A surface that mixes exposed aromatic rings with acidic loops poses a double problem: a binder must cover the rings while replacing the water that it strips from the polar groups around them. Here that surface belongs to a ribosomal subunit interface protein from Microbulbifer, and the binder is a nanobody. All structures and binding outcomes that follow are a model's predictions, not measurements.

Target: MIELEINAENYDLTDDLKKHIEEKFGGLDEYLNTLERARIAVSWEGGENEQSRVSTQVWGPGHQFDASDIDWQAITAIDKAHHKLLKQIRREHSREISERNRR

Starting nanobody: QVQLVETGGGLVQAGGSLRLSCAASGNISSISIMGWFRQAPGKQRELVAAIRRNGTTYYADSVKGRFTISRDNTKGSVYLQMNSLKPEDTAVYYCAAISRRSRSGEFQYWGRGTQVTVSS

The two are predicted to dock like this:
């Protein structure tokens, strides 16, 4: 089970968005069982180019993965960052399986 | 404190055009982003097009080149010109807005929706 931390920076985080983040990032250890912690930061960028920014980190012993993205909608930025993060995690898991099979 | 009212929905033949209008009332100066969502039966609601106060636009891939969003900041209105309509464009269309005061990328204000039906 991943210890999940959600931070908001200049962003009024709703319960629905928190639930979505928990659903996307809370089970990442299902893809690589050494993962222990995740940190998700959501920020609002005002001014001329109003948009949401999402930064994600997940790590455990010997592994750290980072991904970020932006979008007009926060939920879309979260999903895009999650996709980038999961792609990295799956690549590392596949590498570890291949190394075990060489023995 | 912001109310949104859609007009312009209806029945149209495939290949036809419709123009949706959305009027905002209340604290119009607090609106930063306006947009159009649609929801077809059995589908999730999707963002179709959005426009910032400065005129910057977004379009879903499924409507690029066919739909045009525009905005009148003085009136607090947003419009969606829909050309070359297809049966798959059939949905309830919702006007929506983001308030700059809430510091959120989540649409907070929603109209009641207007039905668009495209027949073959």
């Amino acid at each position: 089970m991943i210890e999940l931390e959600i931070n908001a920076e200049n962003y009024d985080l709703t319960d629905d968005l928190k639930k979505h983040i928990e659903e996307k990032f809370g089970g990442l250890d299902e893809y690589l069982n050494t993962l222990e912690r995740a940190r998700i930061a959501v920020s609002w960028e005002g001014g001329e180019n109003e948009q949401s920014r999402v930064s994600t980190q997940v790590w455990g012993p010997g592994h750290q993965f980072d991904a970020s993205d932006i979008d007009w909608q926060a939920i879309t930025a979260i999903d895009k960052a999650h996709h980038k993060l999961l792609k990295q995690i799956r690549r590392e898991h596949s590498r570890e399986i291949s190394e075990r099979n060489r023995r | 404190q912001v109310q949104l009212v859609e007009t312009g929905g209806g029945l149209v033949q495939a290949g036809g055009s419709l123009r949706l209008s959305c009027a905002a009332s209340g604290n119009i100066s607090s609106i930063s982003i306006m947009g159009w969502f649609r929801q077809a039966p059995g589908k999730q609601r999707e963002l179709v097009a959005a426009i910032r106060r400065n005129g910057t636009t977004y379009y879903a891939d499924s409507v690029k080149g066919r739909f045009t969003i525009s905005r009148d900041n003085t009136k607090g209105s947003v419009y969606l010109q829909m050309n070359s309509l297809k049966p798959e464009d059939t949905a309830v269309y919702y006007c929506a807005a983001i308030s700059r005061r809430s510091r959120s990328g989540e649409f907070q204000y929603w109209g009641r929706g207007t039905q668009v039906t495209v027949s073959s």

Residues are numbered sequentially along each chain, without an antibody numbering scheme. The nanobody's first two binding loops, CDR1 and CDR2, gather around the target's Trp72 and its loop from Glu48 to Glu50, while CDR3 meets the target's stretch from Asn10 to Thr14. Each mutant is built from, and compared with, the best design so far, called the incumbent.

The first mutant has tyrosine in place of Ile98 and leucine in place of Ser102, both in CDR3. Ile98 makes no lasting contact, and Ser102 grazes the target's Asp12. The result is a predicted loss. The model cannot place the mutant reliably, so contacts offer no explanation.

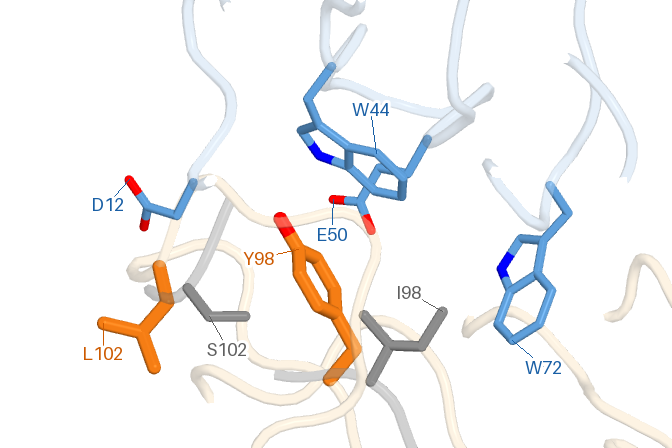
Tyrosine at 98 and leucine at 102 near the target's Asp12, Trp44, Glu50 and Trp72, with old side chains gray, new ones orange and target residues blue. Dashes in these pictures mark polar contacts in a single prediction; the description keeps to bonds found in a majority of the models.

Tyrosine in place of Ile98 is next paired with phenylalanine in place of Thr57, a CDR2 residue that brushes the target's Trp72. This mutant is less likely to bind, by the model. Its position is uncertain, and neither ring can be blamed alone.

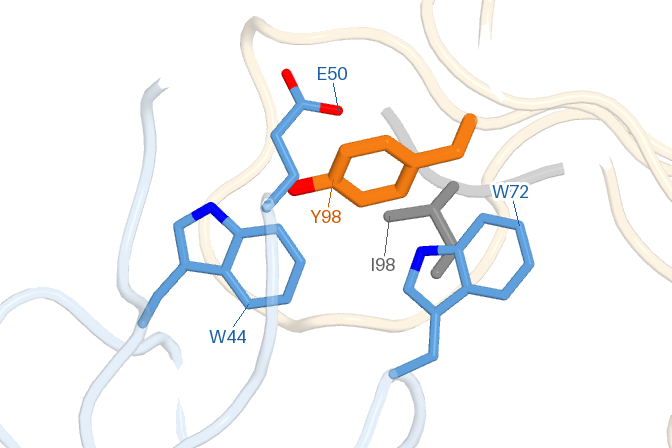
Tyrosine in place of Ile98, with the target's Trp44, Glu50 and Trp72.

Another mutant has asparagine in place of Ser32 and proline in place of Arg103. Ser32, in CDR1, just reaches the target's Glu50. Arg103, in CDR3, lies against the target's Asn10 and Asp12, hydrogen-bonds to both and forms a salt bridge with Asp12. A predicted loss follows, with no dependable docking. Proline lacks both the charge and the backbone NH of arginine, a plausible cost, though the asparagine may contribute.

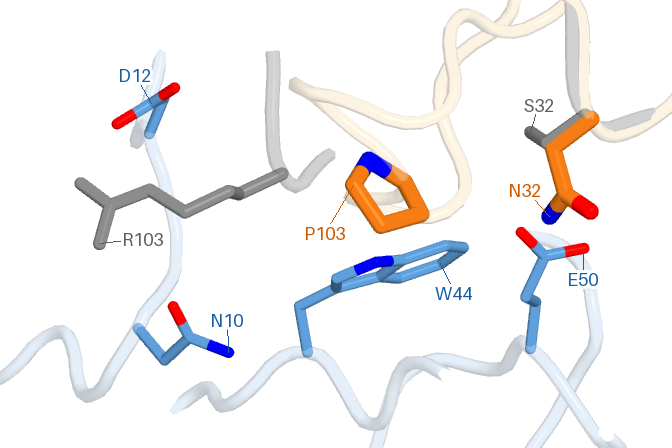
Proline at 103 and asparagine at 32, laid onto the incumbent's pose, with the target's Asn10, Asp12, Trp44 and Glu50.

Glutamine in place of Ser104 alters a residue in light contact with the target's Tyr11, Asp12 and Trp44. The prediction is essentially unchanged, and the incumbent stays. No new contact can be assigned with confidence.

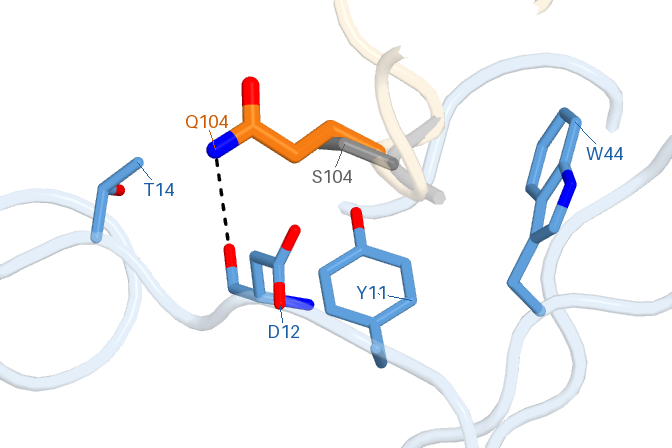
Glutamine in place of Ser104, with the target's Tyr11, Asp12, Thr14 and Trp44.

Glutamate in place of Ile33 changes a CDR1 side chain that rests on the target's Trp72. By the model, binding becomes less likely. The geometry is unresolved, but a carboxylate is probably a poor cover for an indole ring, especially near the target's acidic Glu50.

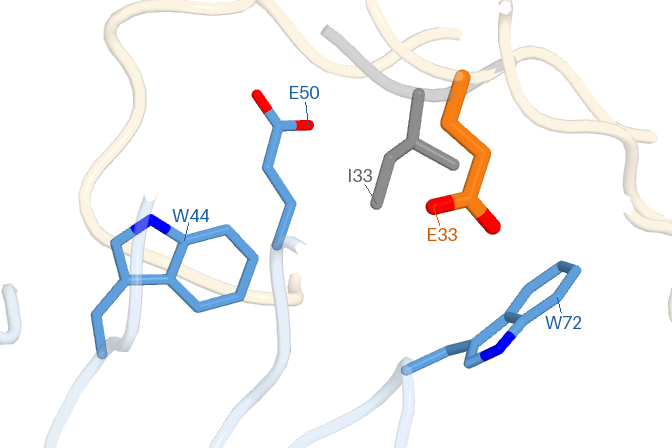
Glutamate in place of Ile33, with the target's Trp44, Glu50 and Trp72.

Threonine in place of Arg100 comes with asparagine in place of Glu106. Arg100 has no regular partner, whereas Glu106 lies against the target's Thr14 and hydrogen-bonds to it. The pair gives a predicted loss and no clear placement. The shorter asparagine may fail to reach Thr14, although losing a positive charge near an acidic target could also matter.

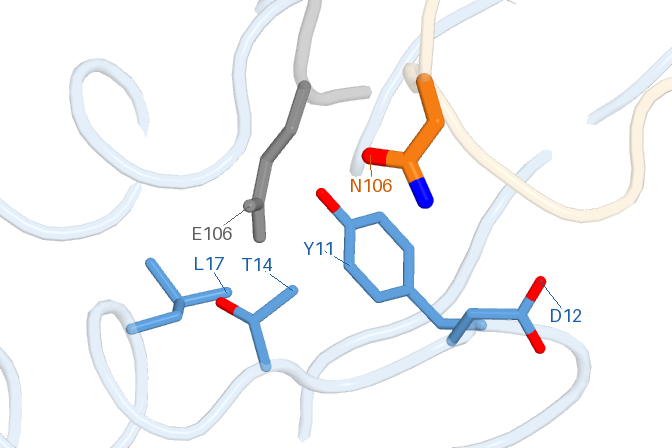
Asparagine in place of Glu106, with the target's Tyr11, Asp12, Thr14 and Leu17.

Leucine in place of Arg103 and alanine in place of Ser104 alter the salt bridge to the target's Asp12 and the light contacts beside it. The mutant is less likely to bind, by the model, and its orientation is in doubt. Leucine, like proline, cannot pair with a carboxylate, so the arginine's side chain is the likelier thing missed.

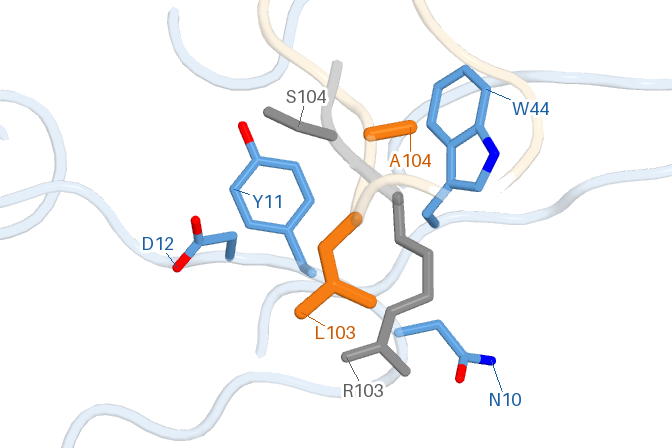
Leucine at 103 and alanine at 104, with the target's Asn10, Tyr11, Asp12 and Trp44.

Threonine in place of Gly105 adds a side chain where the nanobody's backbone hydrogen-bonds to the target's Tyr11. This is a predicted loss, without a trustworthy structure. A branched residue may crowd so close an approach, or resist a backbone shape that glycine adopts easily.

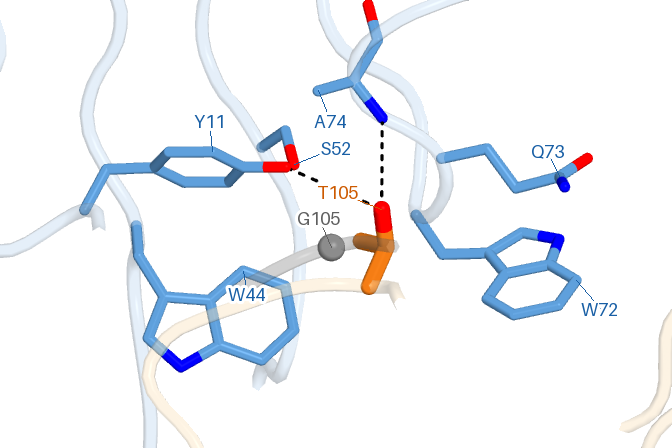
Threonine in place of Gly105, with the target's Tyr11, Trp44, Trp72 and Ala74.

Threonine in place of Ser32 keeps the hydroxyl and adds a methyl group at the glancing contact with the target's Glu50. The model finds binding less likely and settles on no arrangement. Position 32 may have little tolerance for bulk.

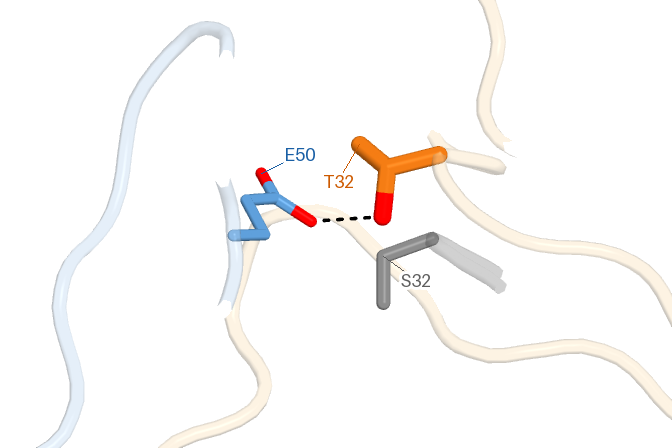
Threonine in place of Ser32, with the target's Glu50.

Tyrosine in place of Arg52 is combined with tryptophan in place of Ser102, which skims the target's Asp12. Arg52, in CDR2, leans on the target's Asn49 and Trp72 and hydrogen-bonds to the backbone of Glu50. The outcome is a predicted loss, with the complex poorly defined. Tyrosine presumably cannot reproduce arginine's flexible reach and charge, but the bulky tryptophan is also a suspect.

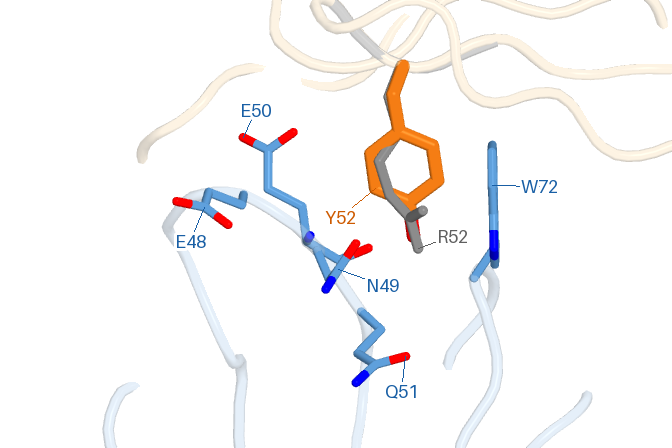
Tyrosine in place of Arg52, laid onto the incumbent's pose, with the target's Glu48 to Gln51 and Trp72.

Asparagine in place of Ser32, beside the target's Glu50, is now joined by isoleucine in place of Gly105, the backbone partner of the target's Tyr11. Binding is less likely, by the model. No reliable structure emerges, but both changes enlarge positions where threonine also fares poorly.

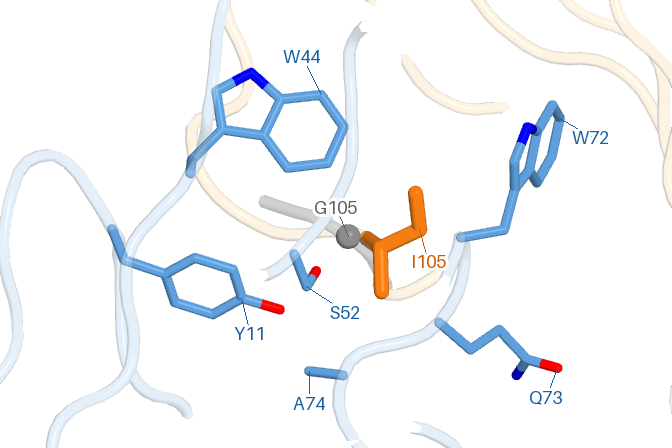
Isoleucine in place of Gly105, with the target's Tyr11, Trp44, Trp72 and Ala74.

Glycine in place of Ser32 and leucine in place of Ser102 replace the serines that graze the target's Glu50 and Asp12, respectively. The result is a large predicted gain, and this mutant becomes the incumbent. Gly32 makes no lasting contact, and Leu102 only brushes the target's Asp12 and Trp44. The new hydrogen bonds lie elsewhere, from the backbone of Arg103 to the target's Asp12 and between the backbones of Gly105 and the target's Ala74. The changes may let the loops seat better, though this comparison cannot divide the credit.

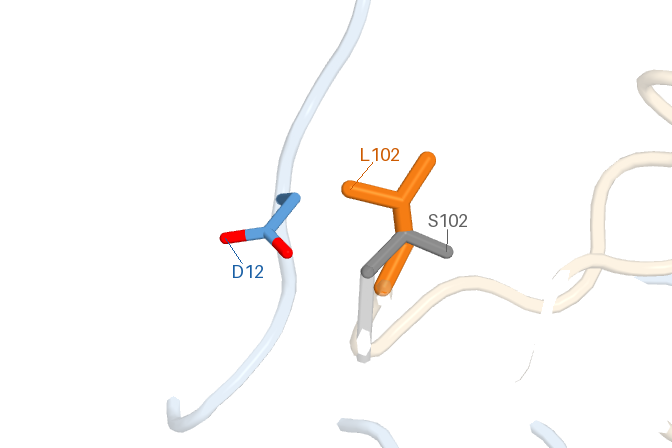
Leucine in place of Ser102, with the target's Asp12.

Leucine in place of Arg52 is tried with serine in place of Leu102. Here Arg52 lies against the target's Asn49, Glu50 and Trp72 and bonds to the Glu50 backbone, while Leu102 has only its light contacts. The mutant is far less likely to bind, by the model. Leu52 still meets Glu50 and Trp72 but makes no hydrogen bond, and Ser102 bonds through its backbone to the target's Trp44. The nanobody's Ile33 gains contact with Glu50, but its Asn54 releases the target's Glu48 and its framework leaves the target's Gln73. The interface appears to shift, perhaps for want of the arginine's anchorage.

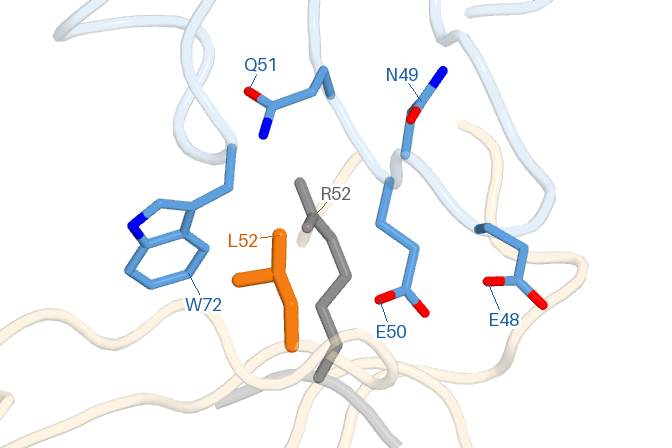
Leucine in place of Arg52, with the target's Glu48 to Gln51 and Trp72.

Threonine in place of Tyr58 shortens a CDR2 side chain that lies against the target's Trp72. A large predicted loss results, and the docking becomes uncertain. Threonine is probably too short to cover the indole.

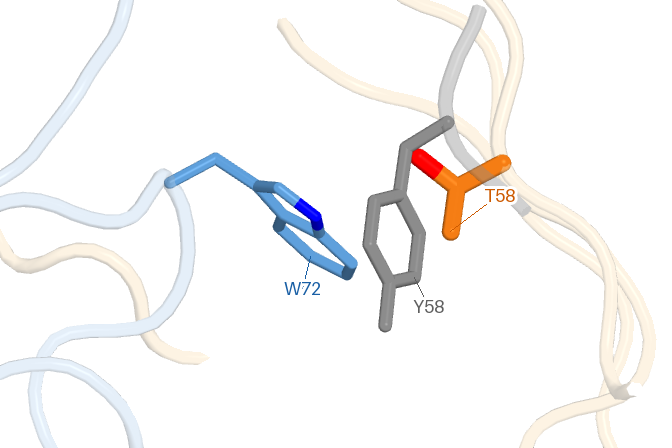
Threonine in place of Tyr58, with the target's Trp72.

Valine in place of Ile98 and leucine in place of Phe107 trim two CDR3 residues. In this incumbent, Ile98 just reaches the target's Trp72, and Phe107 rests on its Gln73. By the model, binding is much less likely. With no secure placement, lost packing at either position is only a reasonable guess.

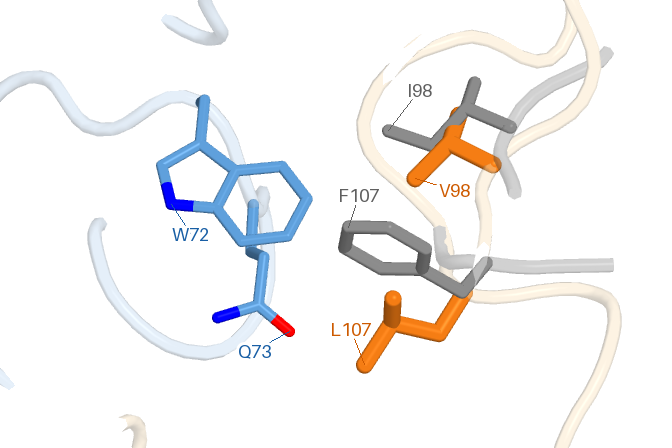
Leucine at 107 and valine at 98, with the target's Trp72 and Gln73.

Tyrosine in place of Ile98, at that slight contact with the target's Trp72, is now tested alone. It brings a predicted gain and joins Gly32 and Leu102 in the incumbent. Tyr98 lies against Trp72 and hydrogen-bonds to its backbone, which apparently outweighs a lost contact between the framework's Phe37 and the target's Gln73. This design differs from the first mutant only by glycine at 32, so that glycine matters in this setting despite having had no steady partner when introduced.

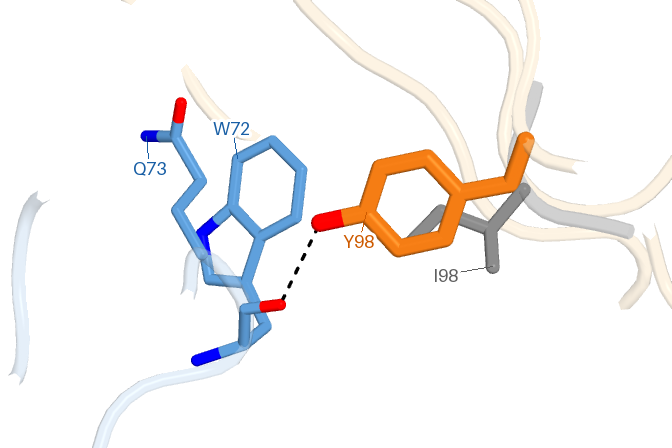
Tyrosine in place of Ile98, with the target's Trp72 and Gln73.

Lysine in place of Arg52, currently against the target's Asn49, accompanies isoleucine in place of Tyr98, the partner of the target's Trp72. The predicted loss is large, and the model cannot position the mutant. Reverting Tyr98 should cost something, but the previous incumbent docks with Ile98, so lysine is implicated too. Positive charge alone seems insufficient at 52.

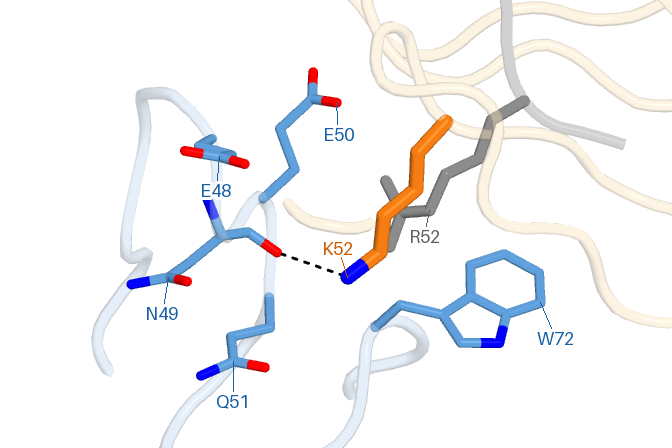
Lysine in place of Arg52, with the target's Glu48 to Gln51 and Trp72.

Lysine in place of Tyr58, which lies on the target's Trp72, is paired with glycine in place of Ser104, which brushes the target's Tyr11, Asp12 and Trp44. This mutant is more likely to bind, by the model, and both changes are kept. Lys58 stays against Trp72 and adds a salt bridge to the target's Asp71, while Gly104 lightly touches Tyr11 and Trp44. Unlike threonine, lysine has a chain long enough to cover the ring and deliver a charge beyond it. That is an attractive explanation, but the glycine may share the credit.

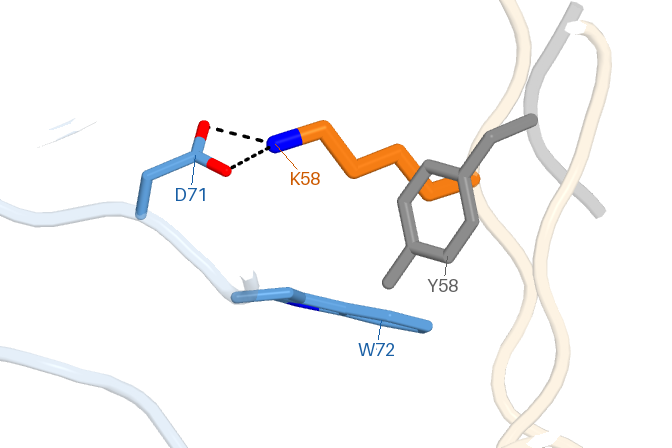
Lysine in place of Tyr58, with the target's Asp71 and Trp72.

Lysine in place of Arg103 and glutamine in place of Glu106 are both conservative changes. Arg103 now contacts the target's Asn10, Asp12 and Trp44, while Glu106 hydrogen-bonds to the target's Tyr11 and Thr14 and lies against Thr14 and Leu17. Together they give a large predicted loss. Lys103 keeps the hydrogen bonds and gains contact with Tyr11, but loses the salt bridge and packing with Asp12. Gln106 still bonds to Thr14 but no longer to Tyr11. The exact geometry of the guanidinium, the carboxylate or both seems to count.

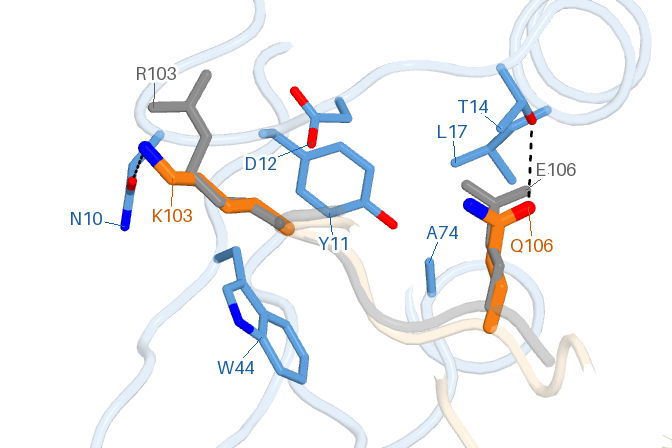
Lysine at 103 and glutamine at 106, with the target's Asn10, Tyr11, Asp12, Thr14, Leu17 and Trp44.

The best design overall carries Gly32, Lys58, Tyr98, Leu102 and Gly104. By the model, it is far more likely to bind than the starting nanobody, and its interface is predicted with confidence.

Best design: QVQLVETGGGLVQAGGSLRLSCAASGNISSIGIMGWFRQAPGKQRELVAAIRRNGTTKYADSVKGRFTISRDNTKGSVYLQMNSLKPEDTAVYYCAAYSRRLRGGEFQYWGRGTQVTVSS

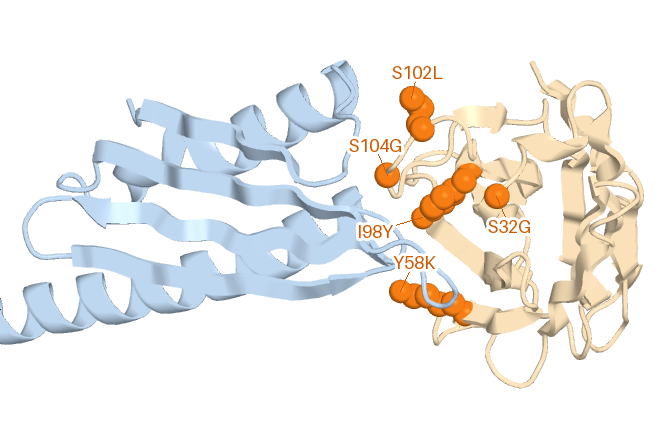
The whole final complex, with the target pale blue, the nanobody pale orange and the side chains that differ from the start as orange spheres.

The predictions favor a binder that surrounds the target's Trp72 with nonpolar surface, supplied here by Ile33, Ala50, Thr56 and the long chains of Arg52 and Lys58. They also favor polar groups that reach partners at the edge of this patch: arginine at 52 and asparagine at 54 for the backbone of the target's Glu48 to Glu50 loop, lysine at 58 for its Asp71, and tyrosine at 98, which in the best design bonds to the Trp72 backbone and rests on the target's Trp44.

In CDR3, the predictions favor arginine at 103 for the target's Asn10 and Asp12, glutamate at 106 for its Tyr11 and Thr14, and phenylalanine at 107 against its Gln73. Glycine is preferred at 32 and at 105, whose backbone meets the target's Tyr11 and Ala74. Leu102 and Gly104 are retained, though neither is tested alone. The changes to avoid are added bulk at 32 or 105, an acid at 33, a short side chain at 58 and, on the evidence of paired changes, even close substitutes for Arg52, Arg103 or Glu106.